Scientist: The target is a bacterial fibronectin type-III domain-containing protein: MRAYNAGGNSDFSNTASATTFTPPSPPPAPSGLTATAVSASQINLTWTDNSDNEDGFRIERKKGSGGIWSQITTVGAGVTAYSNTGLSRRTTYYYRVRAYNSGGNSNYSNQATAKTL

The starting nanobody, numbered sequentially, is: EVQLVESGGGLVQAGGSLRLSCAASGSISDSEKMRWYRQAPGKQRELVASIRSSGTIYYVDSVKGRFTISRDNAENTLYLQMNSLKPEDTAVYYCWDVVAGLIPKVYWGQGTQVTVSS

Modelled complex:
């Protein structure tokens, strides 16, 4: 926990100011995630942004149906596309996306899958 | 390509008001969301207010009741009316726009300084 609250936060009442900040509610989840293989090494993602208060989106991927989800990147507020490059040829990847802000993460989108060429 | 130019910032005493404008170089009729962000010295940029093309509005708690976001599609301009200003509102204020399309595009303005003296 921060001792001071830069833009926000509130502990407690450690300031002379009457202003306190609470974390925003987490954003609603993205939807309509699609994955499209465009080469042997690239899959393009698009999704619908259902949020009015996100700081960005976290993109997770796993390699193969038995793989482990990991976060591969974040993108900024309002961004609804991502080009995932550097992938192995003829390989199936699964994706999910969630919005986030200082109040936390949304639920995940639907999963999307594509196989590189 | 859209350019966003903010204006209306300045120095104001606590309790005062300012109205910020963000003029877009093109039509904002296709802008799915427009927002104001602010960045105080030494701090991360933070959301202030958001307005959708549908008219749905979101404010962060610290500005609710004091700030009003609006957009005028005929004038291609986003506004932020800021009332009851406090020293903690001191920041550079940025206009932000996302334009609908096959791949939506996000644009940022250059910012306008708001300074609220106590």
């Amino acid at each position: 926990m921060r001792a001071y609250n830069a833009g926000g936060n509130s502990d407690f009442s450690n300031t002379a100011s009457a202003t306190t900040f609470t974390p925003p509610s987490p954003p609603p989840a993205p939807s309509g995630l699609t994955a499209t293989a465009v080469s042997a090494s690239q899959i393009n993602l698009t999704w619908t942004d259902n949020s009015d208060n996100e700081d960005g989106f976290r993109i997770e991927r796993k390699k193969g149906s038995g793989g482990i989800w990991s976060q591969i990147t974040t993108v900024g507020a309002g961004v609804t596309a991502y080009s995932n490059t550097g992938l192995s040829r003829r390989t199936t990847y699964y994706y999910r996306v969630r919005a986030y802000n200082s109040g936390g993460n949304s639920n995940y989108s639907n999963q999307a899958t594509a196989k590189t060429l | 390509e859209v350019q966003l130019v903010e204006s209306g910032g300045g120095l104001v005493q606590a309790g005062g008001s300012l109205r910020l404008s963000c003029a877009a170089s093109g039509s904002i009729s296709d802008s799915e969301k427009m927002r104001w962000y602010r960045q105080a010295p030494g701090k991360q940029r933070e959301l202030v207010a958001s307005i959708r093309s549908s008219g749905t509005i979101y404010y962060v708690d610290s500005v609710k009741g004091r700030f009003t976001i609006s957009r005028d599609n005929a004038e291609n301009t986003l506004y932020l009316q800021m009332n009851s200003l406090k020293p903690e509102d001191t920041a550079v204020y940025y206009c932000w726009d996302v334009v609908a399309g096959l791949i939506p595009k996000v644009y940022w303005g250059q910012g306008t300084q708001v300074t609220v003296s106590s």

Colleague: The structures and binding changes here are computed predictions, not observations.

Scientist: Is the nanobody's Tyr58Gln/Ile103Tyr candidate worse at binding than the start?

Colleague: Yes, it is predicted to be far worse, with no reliable binding pose. The binder's Tyr58, in CDR2, rests against the target's Asp52 and Asn53, while Ile103, in CDR3, has no stable contact. Losing the ring's broad surface may be the cause, though either swap could contribute.

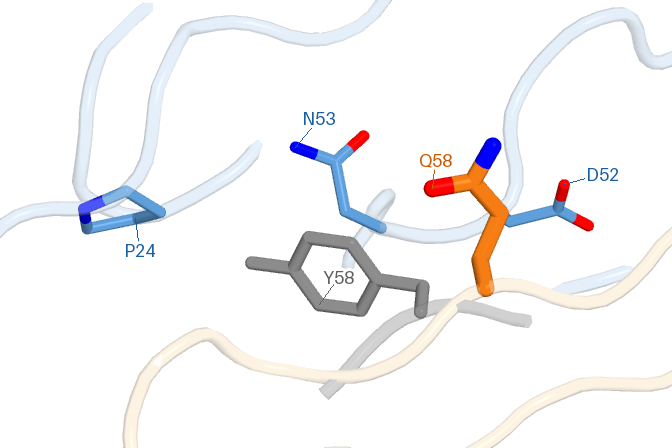
Tyr58Gln near the target's Asp52 and Asn53, with the old side chain gray, the new one orange and target residues blue. Dashes in these pictures mark polar contacts in a single prediction; the description keeps to bonds found in a majority of the models.

Scientist: Up, down or flat: how does Arg52Ala/Tyr58Thr affect binding?

Colleague: Sharply down in the prediction, and the placement becomes uncertain. The binder's Arg52, in CDR2, forms a salt bridge with the target's Asp52 and a hydrogen bond to its Ser51 backbone. Alanine's side chain can do neither, and threonine offers less packing surface than Tyr58.

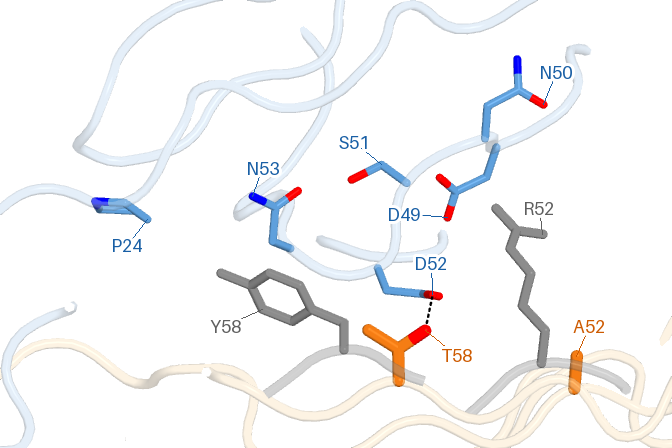
Arg52Ala/Tyr58Thr beside the target's loop from Asp49 to Asn53.

Scientist: Might Arg52Tyr/Trp96Val make this a weaker binder?

Colleague: Yes, much weaker, the model says, with no convincing complex. Tyrosine lacks arginine's charge, and valine shrinks the CDR3 side chain that lies against the target's Ala77 and Gly78. Two separate target loops probably lose support.

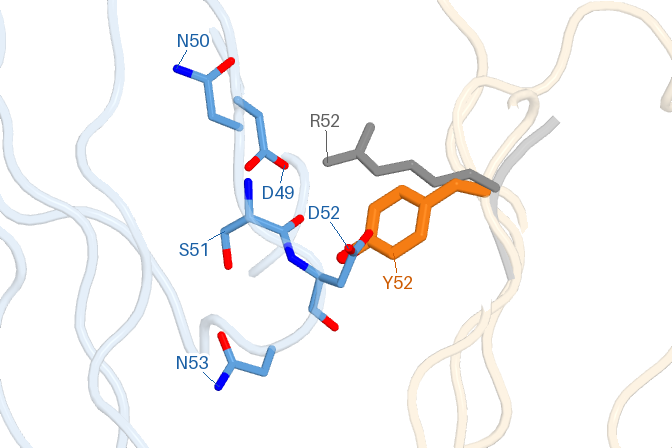
Arg52Tyr laid onto the earlier pose, near the target's Ser51 and Asp52.

Scientist: How would Ser50Arg/Arg52Ser/Ile103Met change engagement with the target?

Colleague: Predicted engagement weakens greatly, and no clear pose emerges. The binder's Ser50, in CDR2, only grazes the target's Asp52. An arginine there preserves the overall charge but apparently cannot stand in for Arg52, which suggests placement matters.

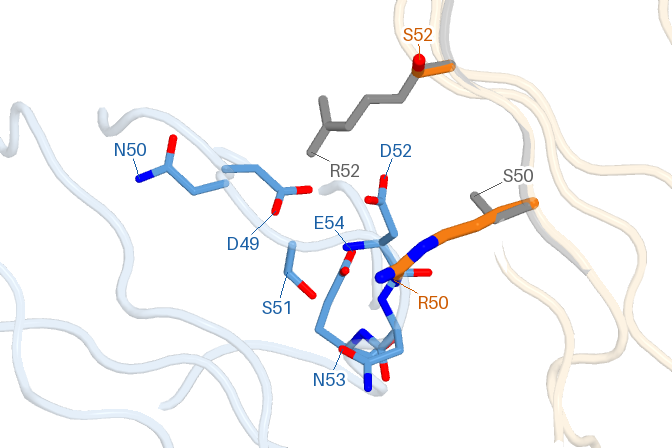
Ser50Arg/Arg52Ser laid onto the earlier pose, along the target's Asp49 to Glu54.

Scientist: Does Ile103Pro/Pro104Trp reduce binding?

Colleague: No, it increases predicted binding, so this becomes the working design. In CDR3, Pro104 only brushes the target's Thr80, whereas tryptophan lies across Gly78, Val79, Thr80 and Ala81. A flat ring suits a surface where glycine leaves the backbone exposed. That packing plausibly explains the gain, but Pro103, though it has no lasting contact, might help shape the loop.

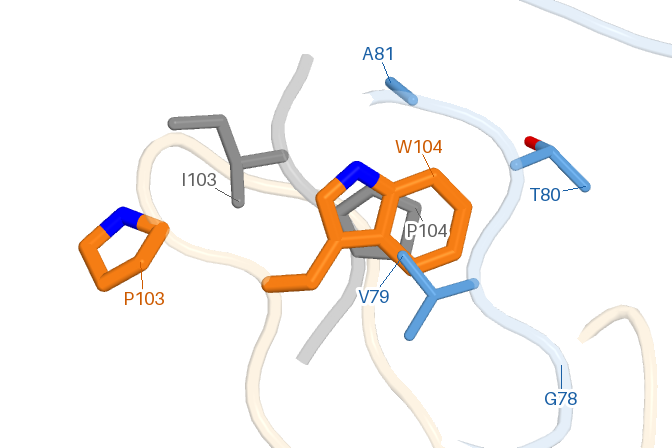
Ile103Pro/Pro104Trp by the target's Gly78 to Ala81, with the old binder laid onto the new pose.

Scientist: Would dropping Thr56Ile/Tyr58Arg mean missing a better binder?

Colleague: No, predicted binding declines steeply from the working design, and the pose is doubtful. Thr56, in CDR2, hardly reaches the target's Asp52. Arginine at 58 might seem suited to that acid, but it gives up the tyrosine's packing on the target's Asp52 and Asn53, which may matter more.

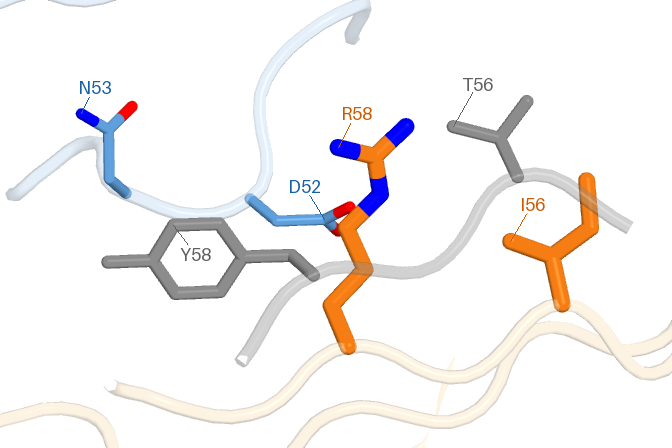
Thr56Ile/Tyr58Arg next to the target's Asp52 and Asn53.

Scientist: Is Arg52His/Val98Thr worse at binding than the working design?

Colleague: Yes, far worse by prediction, with no settled placement. In the working design, Arg52 forms salt bridges with the target's Asp49 and Asp52 and hydrogen bonds to the backbone of Asp49 and Ser51. Histidine is shorter and mostly neutral. Threonine also adds polarity where Val98, in CDR3, meets the target's Gly78.

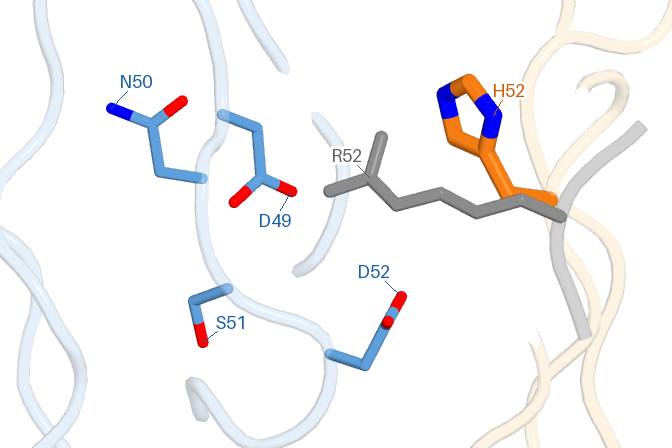
Arg52His facing the target's Asp49 to Asp52.

Scientist: Up, down or flat for Ser50Pro/Arg52Met?

Colleague: Well down, and the model cannot place it reliably. Methionine is long and flexible but has neither arginine's charge nor its hydrogen-bond donors for the target's acidic loop. Proline could also distort the binder's strand at 50.

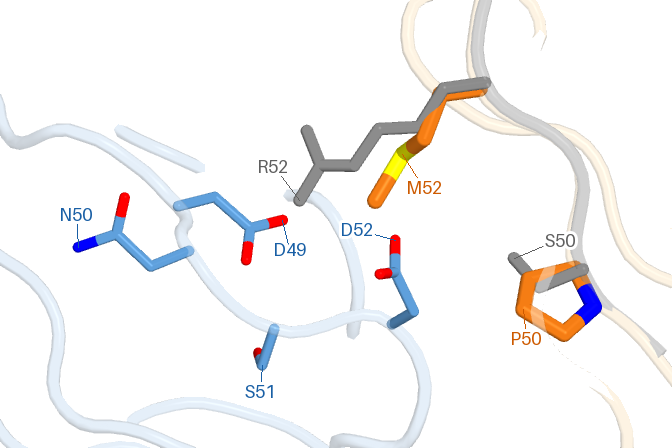
Ser50Pro/Arg52Met laid onto the earlier pose, beside the target's Asp49 to Asp52.

Scientist: I wonder whether Ser50Tyr/Arg52Gln makes a weaker binder.

Colleague: Yes, a much weaker one is expected, without a trustworthy pose. Glutamine can donate hydrogen bonds, but it is uncharged and has less reach than Arg52. Tyrosine may also crowd the spot where Ser50 skims the target's Asp52.

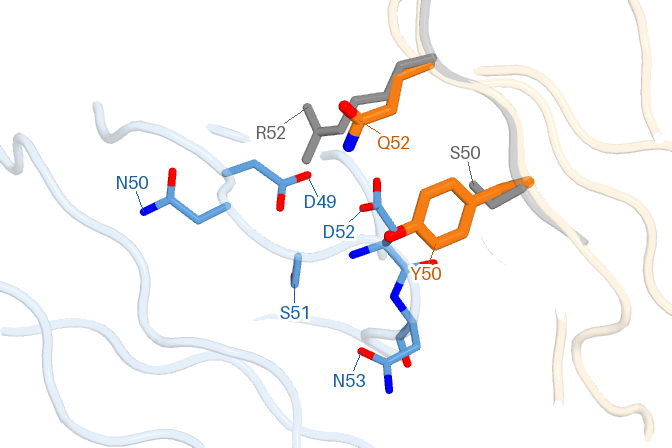
Ser50Tyr/Arg52Gln laid onto the earlier pose, near the target's Asp49 to Asn53.

Scientist: What does Ser50Gly/Trp96Thr do to engagement?

Colleague: It greatly weakens predicted engagement and leaves the docking uncertain. Arg52 is intact here, but the binder loses the Trp96 ring that sits against the target's Ala77. As with valine earlier, a small replacement may leave a gap, although glycine at 50 could also loosen CDR2.

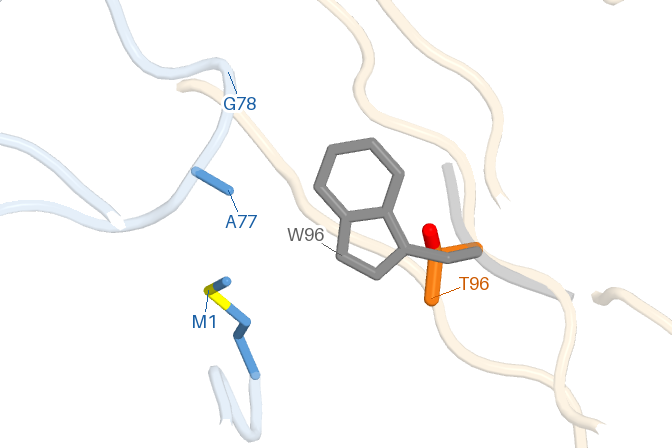
Trp96Thr laid onto the earlier pose, by the target's Ala77 and Gly78.

Scientist: Does Arg35Ser/Val98Ala/Val106Gly reduce binding?

Colleague: Yes, the predicted reduction is large, with no dependable pose. The binder's Arg35, in CDR1, pairs with the target's Glu54 and hydrogen bonds to the backbone of its Asp52 and Glu54. Serine is neutral and probably too short for that. Alanine also trims the surface Val98 offers the target's Gly78, while Val106 has no regular contact to lose.

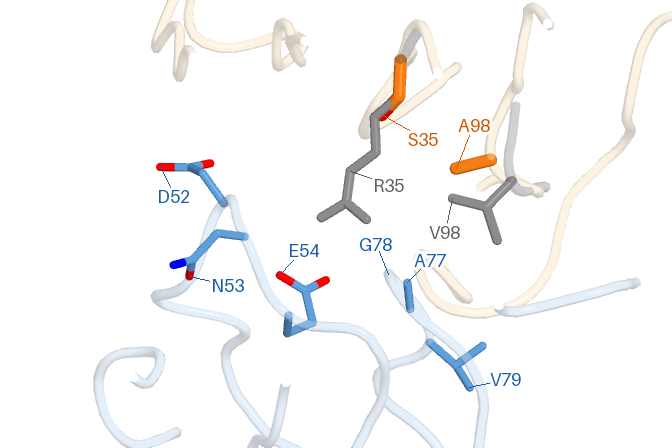
Arg35Ser/Val98Ala laid onto the earlier pose, near the target's Asp52, Glu54 and Gly78.

Scientist: If I set aside Ser54Asp/Thr56Arg/Ala100Pro, would I miss a better binder?

Colleague: Yes, it is predicted to bind better and becomes the working design. Where Thr56 scarcely meets the target's Asp52, arginine packs against it, forms a salt bridge with it and hydrogen bonds to the target's Asn50 backbone. Meanwhile the binder's Arg52 loses both salt bridges but keeps its backbone bonds. Neither Asp54 nor Pro100 holds a contact, so Arg56 is the likeliest contributor, though it isn't tested alone.

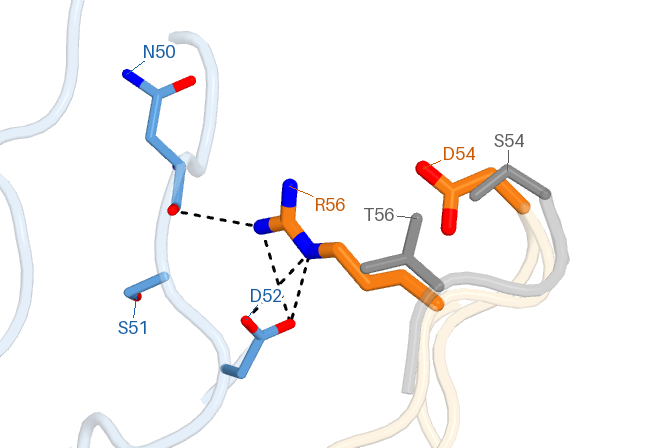
Ser54Asp/Thr56Arg beside the target's Asn50, Ser51 and Asp52.

Scientist: Is Lys105Gly/Val106Glu worse at binding than that one?

Colleague: No, it is better in the prediction, and both swaps enter the working design. Neither CDR3 position touches the target consistently, before or after, and Arg56 even loses its packing on the target's Asp52 while retaining the salt bridge. The contacts don't explain this gain.

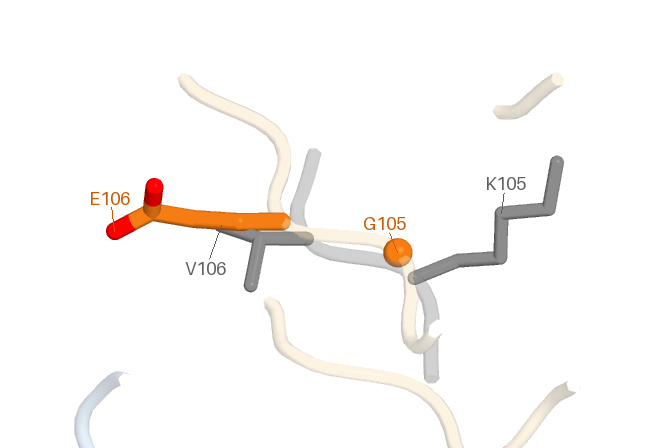
Lys105Gly/Val106Glu, with no target residue close enough to draw.

Scientist: And Lys33Arg/Arg52Asn/Arg56Thr: up, down or flat?

Colleague: Far down, as computed, with no credible pose. The binder's Lys33, in CDR1, forms salt bridges with the target's Asp49 and Glu54, bonds to its Ser51 backbone and rests on its Gly78. Arginine keeps that charge but is bulkier. The other swaps remove two arginines that grip the same acidic loop, so Lys33Arg cannot be judged separately.

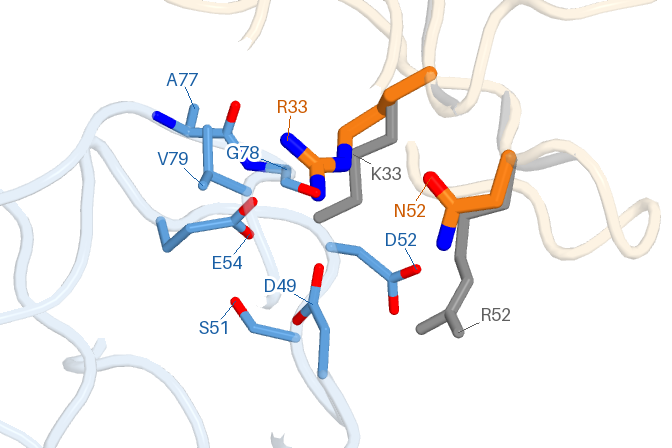
Lys33Arg/Arg52Asn laid onto the earlier pose, near the target's Asp49, Ser51 and Glu54.

Scientist: Could Glu32Arg/Arg35Phe/Tyr58Trp give a weaker binder?

Colleague: Yes, a far weaker one is predicted, although it still has a pose. Glu32, in CDR1, only skirts the target's Gly78, whereas arginine bonds to that backbone and pairs with the target's Asp49. Trp58 keeps the tyrosine's contacts. But Phe35 packs on the target's Ala77, which Trp96 no longer touches, and abandons Arg35's salt bridge and backbone bonds. I infer that the new contacts, including a few elsewhere, cannot repay those losses.

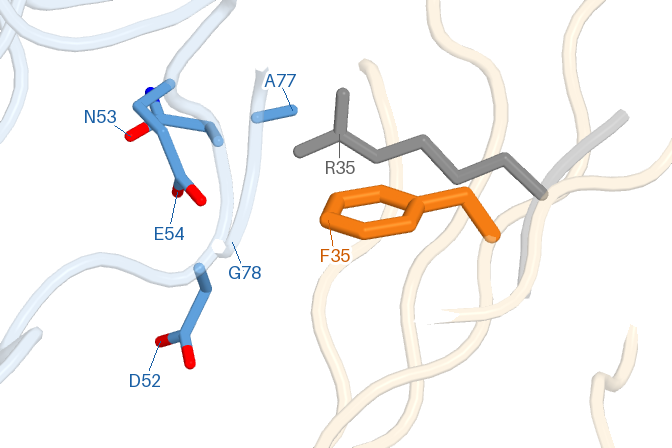
Arg35Phe among the target's Asp52, Glu54 and Ala77.

Scientist: How would Arg35Ala/Ser50His/Arg56Lys change engagement?

Colleague: Modelled engagement falls heavily, and the placement is unreliable. Alanine takes away Arg35's partnership with the target's Glu54, a plausible cause given the serine and phenylalanine candidates. Histidine also adds bulk at 50, and lysine keeps Arg56's charge with fewer hydrogen-bond donors.

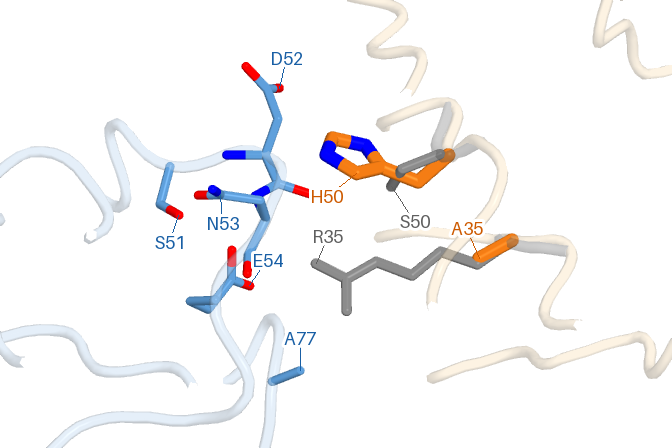
Arg35Ala/Ser50His laid onto the earlier pose, near the target's Asp52 and Glu54.

Scientist: Which design comes out best overall?

Colleague: The one carrying Ser54Asp/Thr56Arg/Ala100Pro/Ile103Pro/Pro104Trp/Lys105Gly/Val106Glu. It is predicted to bind far better than the start, with a confidently modelled interface.

Its sequence is: EVQLVESGGGLVQAGGSLRLSCAASGSISDSEKMRWYRQAPGKQRELVASIRSDGRIYYVDSVKGRFTISRDNAENTLYLQMNSLKPEDTAVYYCWDVVPGLPWGEYWGQGTQVTVSS

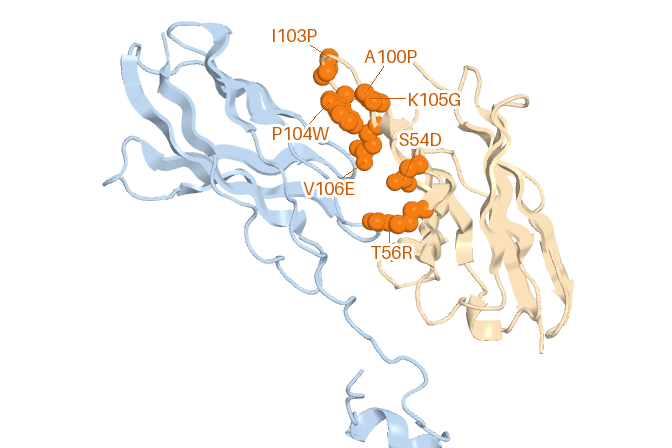
The whole final complex, with the target pale blue, the binder pale orange and side chains that differ from the start as orange spheres.

Scientist: So what does this target want from a binder?

Colleague: For its acidic loop, Asp49 to Glu54, the predictions favor long, positive side chains that also hydrogen bond to the backbone: the binder's Lys33, Arg35, Arg52 and Arg56. Beside them, the binder's Tyr58 packs on that loop's Asp52 and Asn53, and framework Leu47 on Asn53. For the target's second loop, they favor large aromatics, with Trp96 on Ala77 and Trp104 on Gly78 and Val79.

They argue against replacing Arg35 or Arg52, shrinking Trp96 or removing the ring at 58. Every candidate altering the binder's Ser50 also fares badly, though always with another contact residue changed. Since all swaps come in groups, these single-position lessons are inferences. Overall, the predictions favor keeping the established contacts and extending from positions with little contact to lose, such as 56 and 104.